Mutation trials on an antibody Fv against a DUF4377 protein

The target was a DUF4377 domain-containing protein from Flavobacteriaceae.

Target sequence: MALALIVILTFSNCSGDDSFEFSPDPTCGRNINFIVEVIPEGAGIVNRSEYVNSFGLNGLMPFQVIEYFAIPADGYQFIKWDLAPIADREENPISLIPCDINPVYTTVRIKAIFELREE

Starting Fv, with heavy chain (HC) and light chain (LC) each numbered sequentially: VH: QVHLVQSGSELKKPGASVKVSCKASGYTFTYRSIKWVRQAPGQGLEWMGWISTDSGKLAYAQGFTGRFVFSLDTSVDTAFLEISSLKTEDTGIYYCATLLYSTNPRDPRYYDALAVWGRGTLVTVSS VL: QSVLTQPPSASGTPGQSVNISCSGSSSIIGRRHVYWYQQLPGTAPKLLIYRNNQRPSGVPDRFSGSKSDTSASLAISGLRSEDEADYYCATKDNFLDNWLFGGGTKLTVL

Computed backbone of the complex, before any changes:
Amino acid sequence: MALALIVILTFSNCSGDDSFEFSPDPTCGRNINFIVEVIPEGAGIVNRSEYVNSFGLNGLMPFQVIEYFAIPADGYQFIKWDLAPIADREENPISLIPCDINPVYTTVRIKAIFELREE
Amino acid sequence: QVHLVQSGSELKKPGASVKVSCKASGYTFTYRSIKWVRQAPGQGLEWMGWISTDSGKLAYAQGFTGRFVFSLDTSVDTAFLEISSLKTEDTGIYYCATLLYSTNPRDPRYYDALAVWGRGTLVTVSS
Amino acid sequence: QSVLTQPPSASGTPGQSVNISCSGSSSIIGRRHVYWYQQLPGTAPKLLIYRNNQRPSGVPDRFSGSKSDTSASLAISGLRSEDEADYYCATKDNFLDNWLFGGGTKLTVL
């Protein structure tokens, strides 16, 4: 069956339609609980930001990007992210794209690992 | 400087085993995971997987979940790739790699690229 | 289906420009960053371009990268004989830390 054929073909007559039918879900149906932790406590902060990027015809294929940026406290350095249950990650900031995450993962724990800086 | 020093070439017969080493220097070994990449003769680069150097967590790419084993000896800052029951199609160059280690300790930014590579270990399997 | 497709070969003459293409689905090129690696004969790969169009320190500005939804391109201007090498595009699954490499393009400088 053609996707929303009646809605698309009668777009001038489809009052009440929300943008969801013309703007696919940027999370691709993921509902992930991201839990952020700083190790050791007080060694830094983690800034979260998010935006929606897009691709495809006329930008109609959106995808969410969630960015975590680890910022060390004075005297500390950032080492890596411990990303349970998956890989350690060493880039900073780290970008996570819910559309790329297997839906079996409903909780992702993100530990920002810091250590004292050696001079 | 950051270096990954790999063991020398190996010549093996089918059915044997081989253990390739990758010794890290110039940075704290437990800060960066070790990545493994294979290149068969005349072919392209093929992702094998990674191992975390502090926890030992690891993942193998599909196709490498059987006879291929990543391991570590953190007392000598070394990662290992062991291949058992060698086949002639295992012939190739095996690279270890890691992410770029920042030389500016006050800059918290690091890039997600395989920027540091060992020179590769040629493993030849022939009867 | 996660496949990055490159032409198996490319050629140019010294001083000219060449483009090496890398094609894939929008889920692997449109959503992800593209990276380029240079492999000189008998050596390990060297990072040439990261995050679509960024050059690491030490890579000359005659190397540049770009991408669209389903393709990426490495441009080499002012071609030199030492540019004769294999060139690989790559993407990375940021969650699983899995890399995917293109099949490589052998560049010949005539």

Every structure and every judgment of binding here came from computation, not from experiment.

Trial 1 combined HC L99D and HC R109S, and predicted affinity decreased sharply. HC Leu99 had rested against target Glu90, and HC Arg109 against target Phe69. The variant could not be placed reliably, so its contacts were unknown. An aspartate beside a glutamate would plausibly be repelled, and serine might be too short to reach the phenyl ring, but the two effects were not separated.

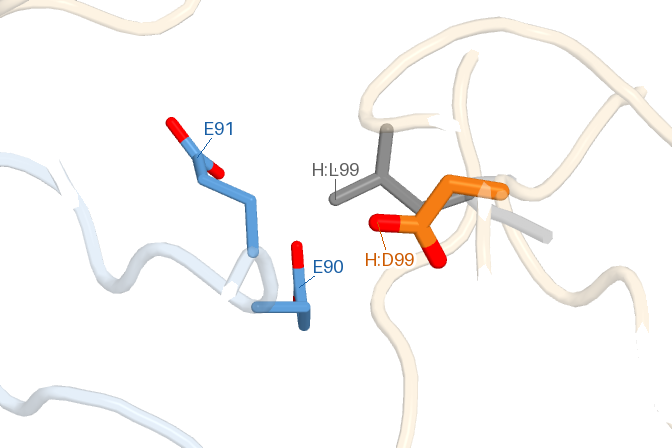
HC L99D near target Glu90 and Glu91, with the old side chain in gray, the new one in orange and target residues in blue. Here and below, any dashes link polar atoms that lie close in one sampled model; some don't hold up in repeat predictions, and the text doesn't count them.

In trial 2, HC Y31F with HC Y111H was predicted to be severely damaging. HC Tyr31 had lain against target Ile79 and Glu115 and hydrogen-bonded to the latter. Phenylalanine kept the packing but, without a hydroxyl, lost the bond. HC residue 111 only grazed the target around Glu91 as either tyrosine or histidine. Elsewhere, LC Phe95 lost contact with target Leu83. These modest changes did not fully explain so large a drop.

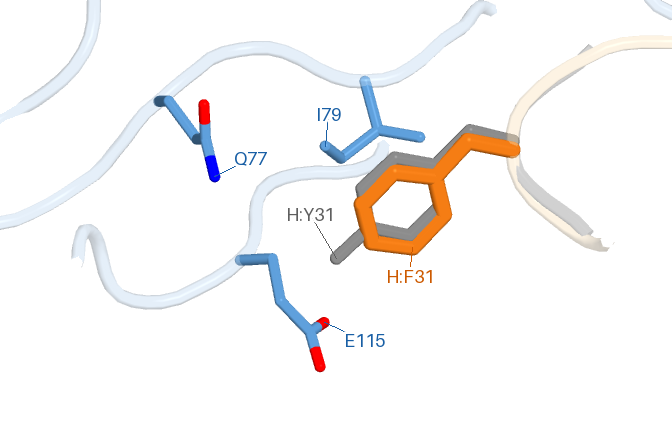
HC Y31F beside target Gln77, Ile79 and Glu115.

Trial 3 paired HC Y110P with LC L96V and was expected to reduce affinity. HC Tyr110 had touched target Phe78 and Glu91 and shared a main-chain hydrogen bond with target Asn92. Proline, which has no amide hydrogen and constrains the backbone, held no consistent contact. LC Val96 gave up the leucine's contact with target Ile86 and merely brushed target Arg89. The Fv shifted, gaining some contacts while HC Trp50, Ser52 and Lys57 lost theirs with target Ala87, Asp88 and Asp82, respectively.

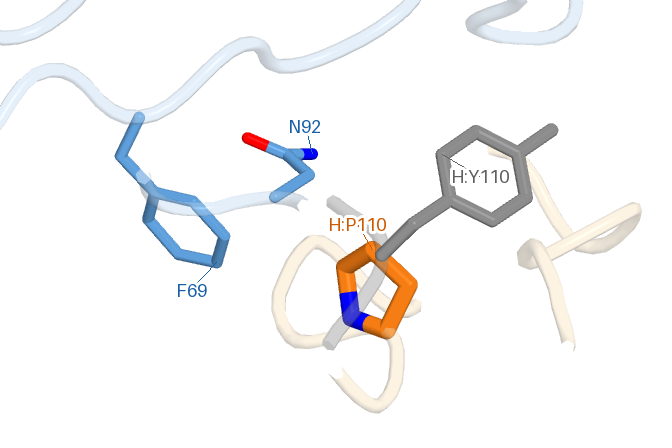
HC Y110P with target Phe69 and Asn92, the old binder overlaid on the new pose.

With HC L99N and LC R31Y in trial 4, predicted affinity increased. HC Asn99 hydrogen-bonded to target Glu90, which leucine had only leaned on; a neutral amide can donate such a bond without adding negative charge. LC Tyr31 gave up the arginine's salt bridge to target Asp100 but still touched that residue, kept target Phe55 and Phe63, and reached target Ile97 and Cys99. An aromatic ring seemed to suit this largely hydrophobic patch, although either mutation could have supplied the gain. LC Asp93 also came near the like-charged target Asp100. Both mutations were carried into the working design.

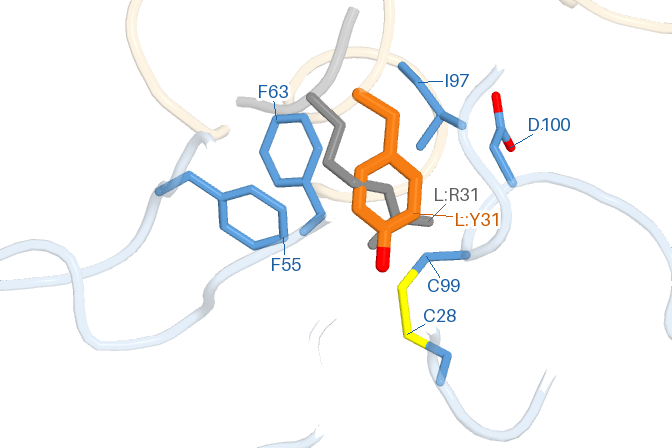
LC R31Y among target Cys28, Phe55, Phe63, Ile97, Cys99 and Asp100.

Trial 5 introduced LC Y31T and LC F95L, which were expected to reduce affinity greatly. Of the patch covered by the tyrosine, LC Thr31 retained only target Phe63. LC Phe95 had nestled among target Leu83, Ile86, Ile101, Tyr105 and Val108, whereas leucine met only target Ile86, Asp100 and Ile101. The salt bridge from LC Arg32 to target Asp100 and the hydrogen bond from HC Ser52 to target Asp88 also disappeared. Removing both rings probably left hydrophobic surface poorly covered.

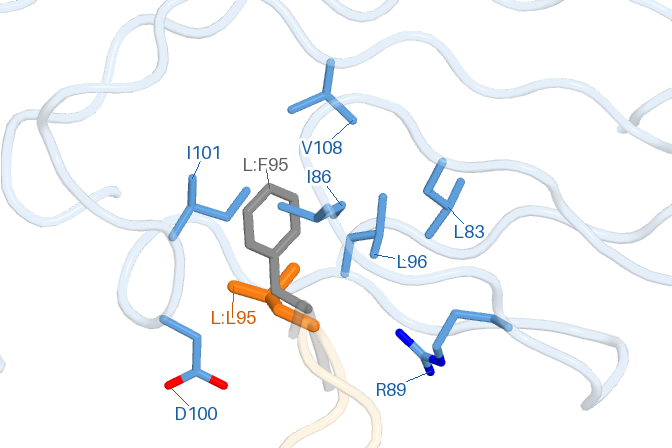
LC F95L with target residues including Leu83, Ile86, Asp100, Ile101 and Val108.

HC P105R and LC D97G, in trial 6, were predicted to be advantageous. HC Pro105 had contacted target Gln77 and Arg117; the new arginine lay against target Arg117 despite their shared charge. LC Asp97 had skimmed target Ala87, Asp88 and Arg89, and glycine stayed marginally in touch with the last. LC Lys92 gained a salt bridge to target Glu91, and HC Arg106 no longer crowded target Arg117, but HC Asn99 lost its hydrogen bond. Removing a carboxylate near an acidic loop may have helped, though the contacts gave no clear explanation. Both mutations joined the working design.

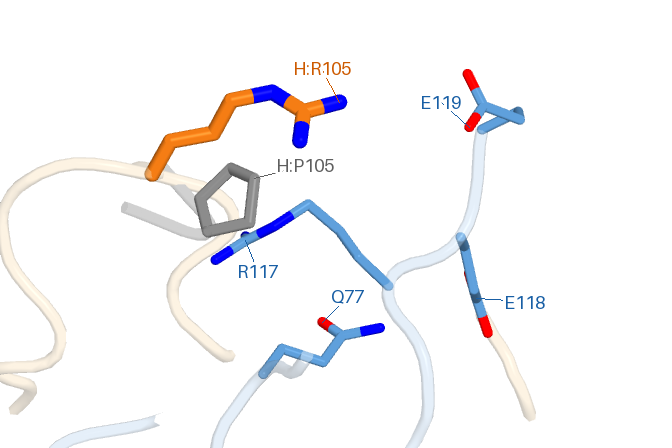
HC P105R near target Gln77, Arg117, Glu118 and Glu119.

Trial 7 tested HC Y110I with LC D93Y, and predicted affinity decreased. HC Ile110 preserved the main-chain bond to target Asn92 and added contacts with target Phe78, Glu90 and Glu91 that the tyrosine lacked in the working design. LC residue 93 stayed peripheral, trading a faint contact with target Arg89 for one with target Asp100. The cost may have arisen nearby, where LC Tyr31 lost its hold on target Cys99 and Asp100.

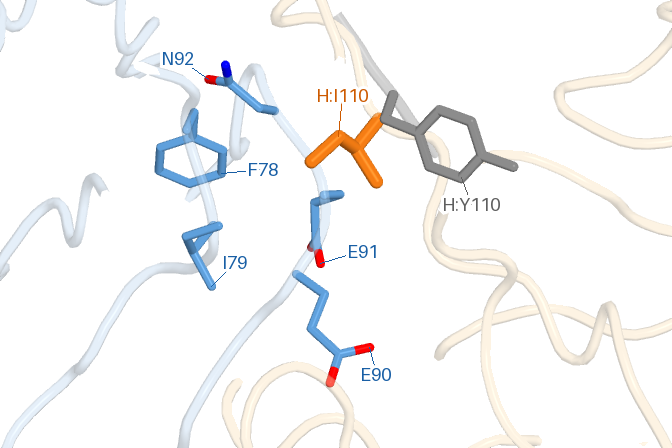
HC Y110I with target Phe78, Ile79, Glu90, Glu91 and Asn92.

In trial 8, HC Y110W and LC F95W were predicted to be tolerated, with affinity about unchanged. HC Trp110 kept the main-chain bond to target Asn92. LC Trp95 retained target Ile86, Ile101 and Tyr105, let go of Leu83 and Val108, and picked up target Asn102 and a main-chain hydrogen bond with target Ala87. LC Lys92 lost both its salt bridge to target Glu91 and its unfavorable proximity to target Arg89. Gains and losses apparently balanced, and the working design stayed as it was.

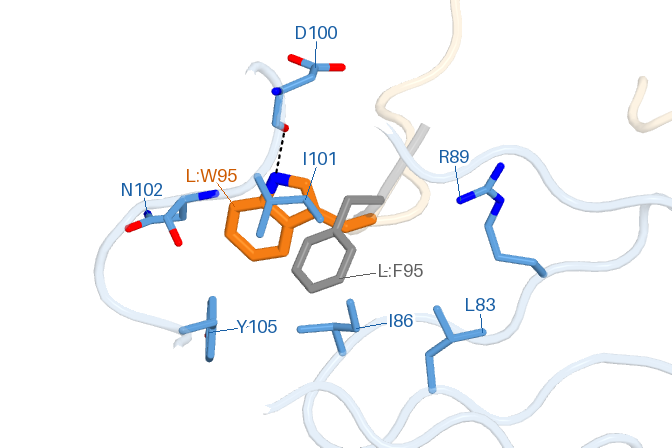
LC F95W with target residues including Leu83, Ile86, Ile101, Asn102 and Tyr105.

Trial 9 brought HC R32T together with LC F95Y, and predicted affinity decreased steeply. HC Arg32 had formed a salt bridge with target Glu90 and a hydrogen bond to the backbone of target Ile79, while LC Phe95 had occupied its hydrophobic pocket. No dependable arrangement emerged for the variant. Short, neutral threonine could not supply the salt bridge, and a tyrosine hydroxyl might be costly to bury, so either mutation could have been responsible.

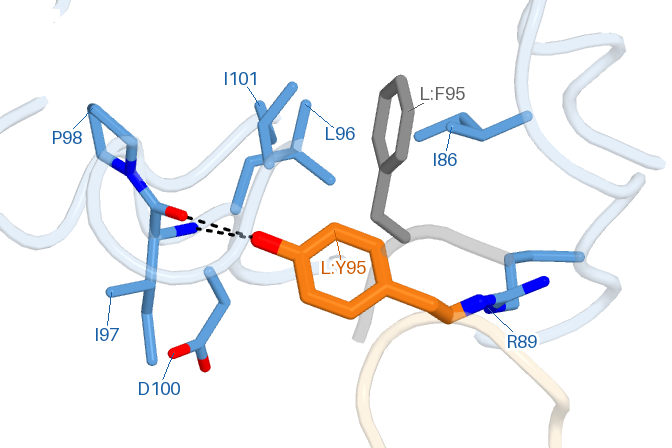
LC F95Y with target residues including Ile86, Arg89, Leu96 and Ile101.

The trial 10 mutations, HC Y31F and HC S52R, were expected to reduce affinity substantially. HC Phe31 touched target Ile79 and Glu115 just as the tyrosine did, whose hydrogen bond was already absent from the working design. HC Arg52 replaced the serine's hydrogen bond to target Asp88 with salt bridges to target Asp82 and Asp88, but approached the positive target Lys80. Meanwhile HC Lys57 lost its bridge to target Asp82, LC Arg32 lost its bridge to target Asp100, and LC Tyr31 left target Cys99. The bulky arginine may have displaced existing pairings more than it added to them.

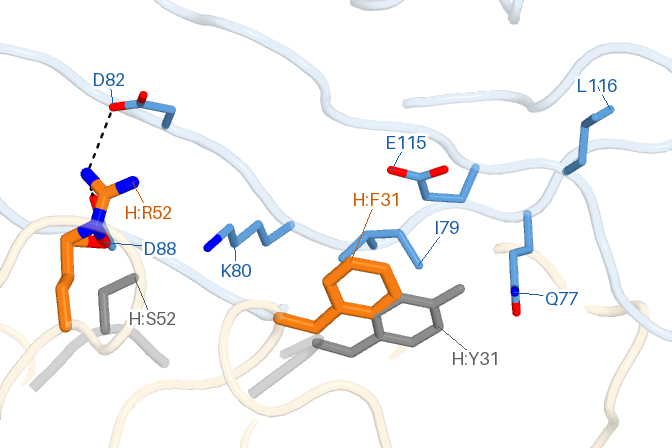
HC Y31F and HC S52R with target residues including Ile79, Lys80, Asp82, Asp88 and Glu115.

Trial 11, HC Y31E with HC S52T, was predicted to be highly damaging. The model did not settle on a trustworthy complex, leaving only the old contacts as a guide. Glutamate removed the ring that had covered target Ile79 and would bring negative charge toward target Glu115. Threonine kept a hydroxyl, but its added methyl group might have disturbed the bond to target Asp88.

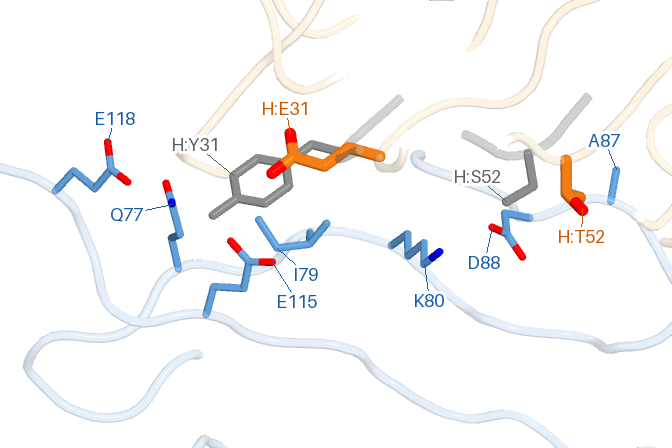
HC Y31E and HC S52T with target residues including Ile79, Lys80, Ala87, Asp88 and Glu115.

After LC S26G and LC N94F in trial 12, predicted affinity decreased. LC Gly26 lost the serine's contact with target Phe55, and LC Tyr31 and Asp69 left that ring too, meeting target Leu60 instead. LC Phe94 lay against target Leu83, Arg89 and Leu96, but the hydrogen bond from its position's backbone to target Arg89 was gone. The added packing seemingly failed to repay these losses and that of the salt bridge between LC Lys92 and target Glu91.

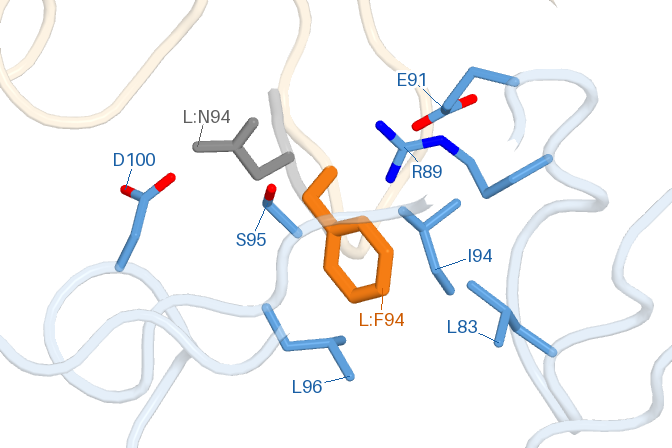
LC N94F with target residues including Leu83, Arg89, Glu91 and Leu96.

Trial 13 combined HC T30Y and LC R32N and was expected to reduce affinity sharply. HC Thr30 had made only glancing contact with target Lys80, whereas LC Arg32 had paired with target Asp100. The variant's placement was too uncertain for its contacts to be read. Loss of that charge pair was a plausible cause, though a bulky tyrosine at HC position 30 could also have interfered.

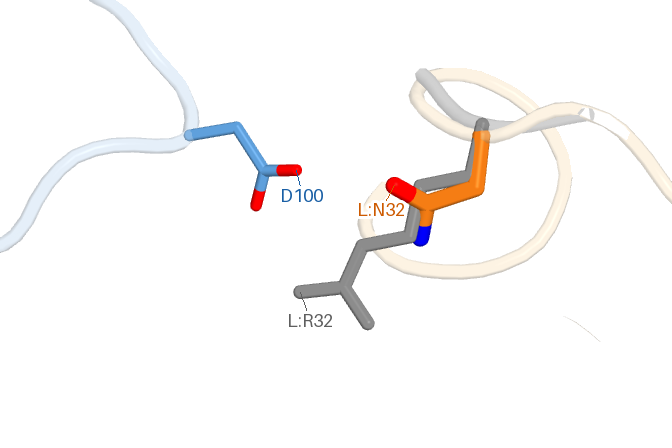
LC R32N beside target Asp100, the variant overlaid on the earlier design's pose.

In trial 14, LC S27Y and LC D93L were predicted to be strongly damaging. LC Ser27 had scarcely reached target Asp100; tyrosine hydrogen-bonded to it and met target Phe63. LC Leu93 remained at the fringe, near target Asp100 instead of Arg89. However, the Fv moved, separating LC Ser26 from target Phe55 and LC Tyr31 from target Ile97. The new ring may have gained its contacts at its neighbors' expense.

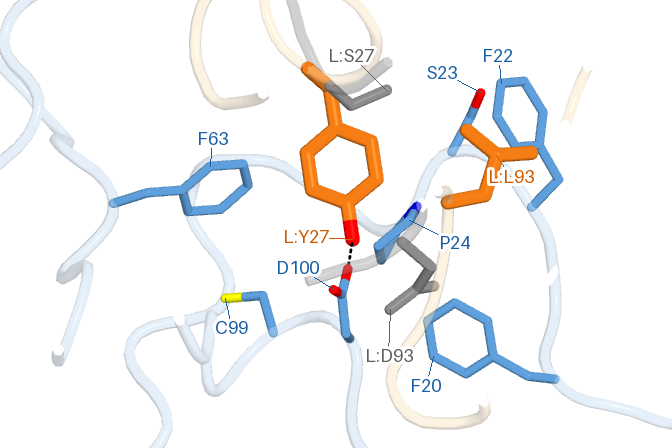
LC S27Y and LC D93L with target residues including Phe63, Cys99 and Asp100, the old binder overlaid on the new pose.

The best design overall was the working design from trial 6. It carried HC L99N, HC P105R, LC R31Y and LC D97G, which together were expected to enhance affinity over the start, and its interface was modelled with confidence.

Final sequence: VH: QVHLVQSGSELKKPGASVKVSCKASGYTFTYRSIKWVRQAPGQGLEWMGWISTDSGKLAYAQGFTGRFVFSLDTSVDTAFLEISSLKTEDTGIYYCATNLYSTNRRDPRYYDALAVWGRGTLVTVSS VL: QSVLTQPPSASGTPGQSVNISCSGSSSIIGYRHVYWYQQLPGTAPKLLIYRNNQRPSGVPDRFSGSKSDTSASLAISGLRSEDEADYYCATKDNFLGNWLFGGGTKLTVL

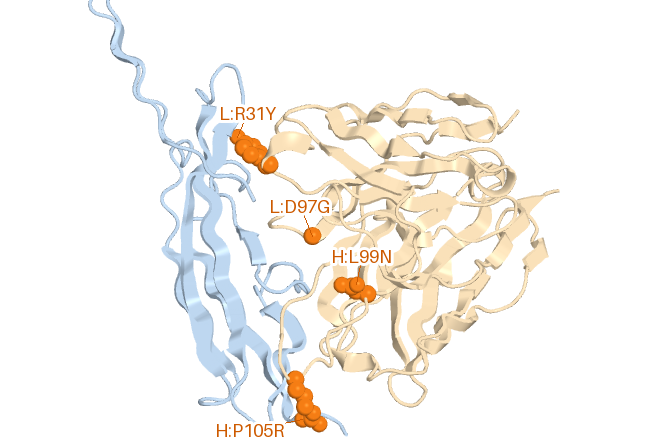
The whole final complex, with the target in pale blue, the binder in pale orange and side chains that differ from the start as orange spheres.

The predictions favored a binder that met the target's acidic loop residues with positive or hydrogen-bonding side chains, although paired mutations left each single-position preference an inference. HC Arg32, Ser33 and Lys35 held target Glu90, HC Ser52 and Lys57 engaged the region of target Asp82 and Asp88, LC Lys92 paired with target Glu91, and LC Arg32 with target Asp100. The favored combinations also had asparagine at HC 99, arginine at HC 105 and glycine at LC 97.

On hydrophobic patches the predictions favored aromatic rings: tyrosine at LC 31 over target Phe55, Phe63 and Ile97, phenylalanine or tryptophan at LC 95 against target Ile86, Ile101 and Tyr105, and tyrosine at HC 31 on target Ile79. At HC 110, tyrosine or tryptophan with the main-chain bond to target Asn92 intact fared best. They disfavored combinations that put acids beside target Glu90 or Glu115, shrank the LC rings, removed either chain's Arg32, placed proline at HC 110, or added bulk whose new contacts came at the cost of established ones.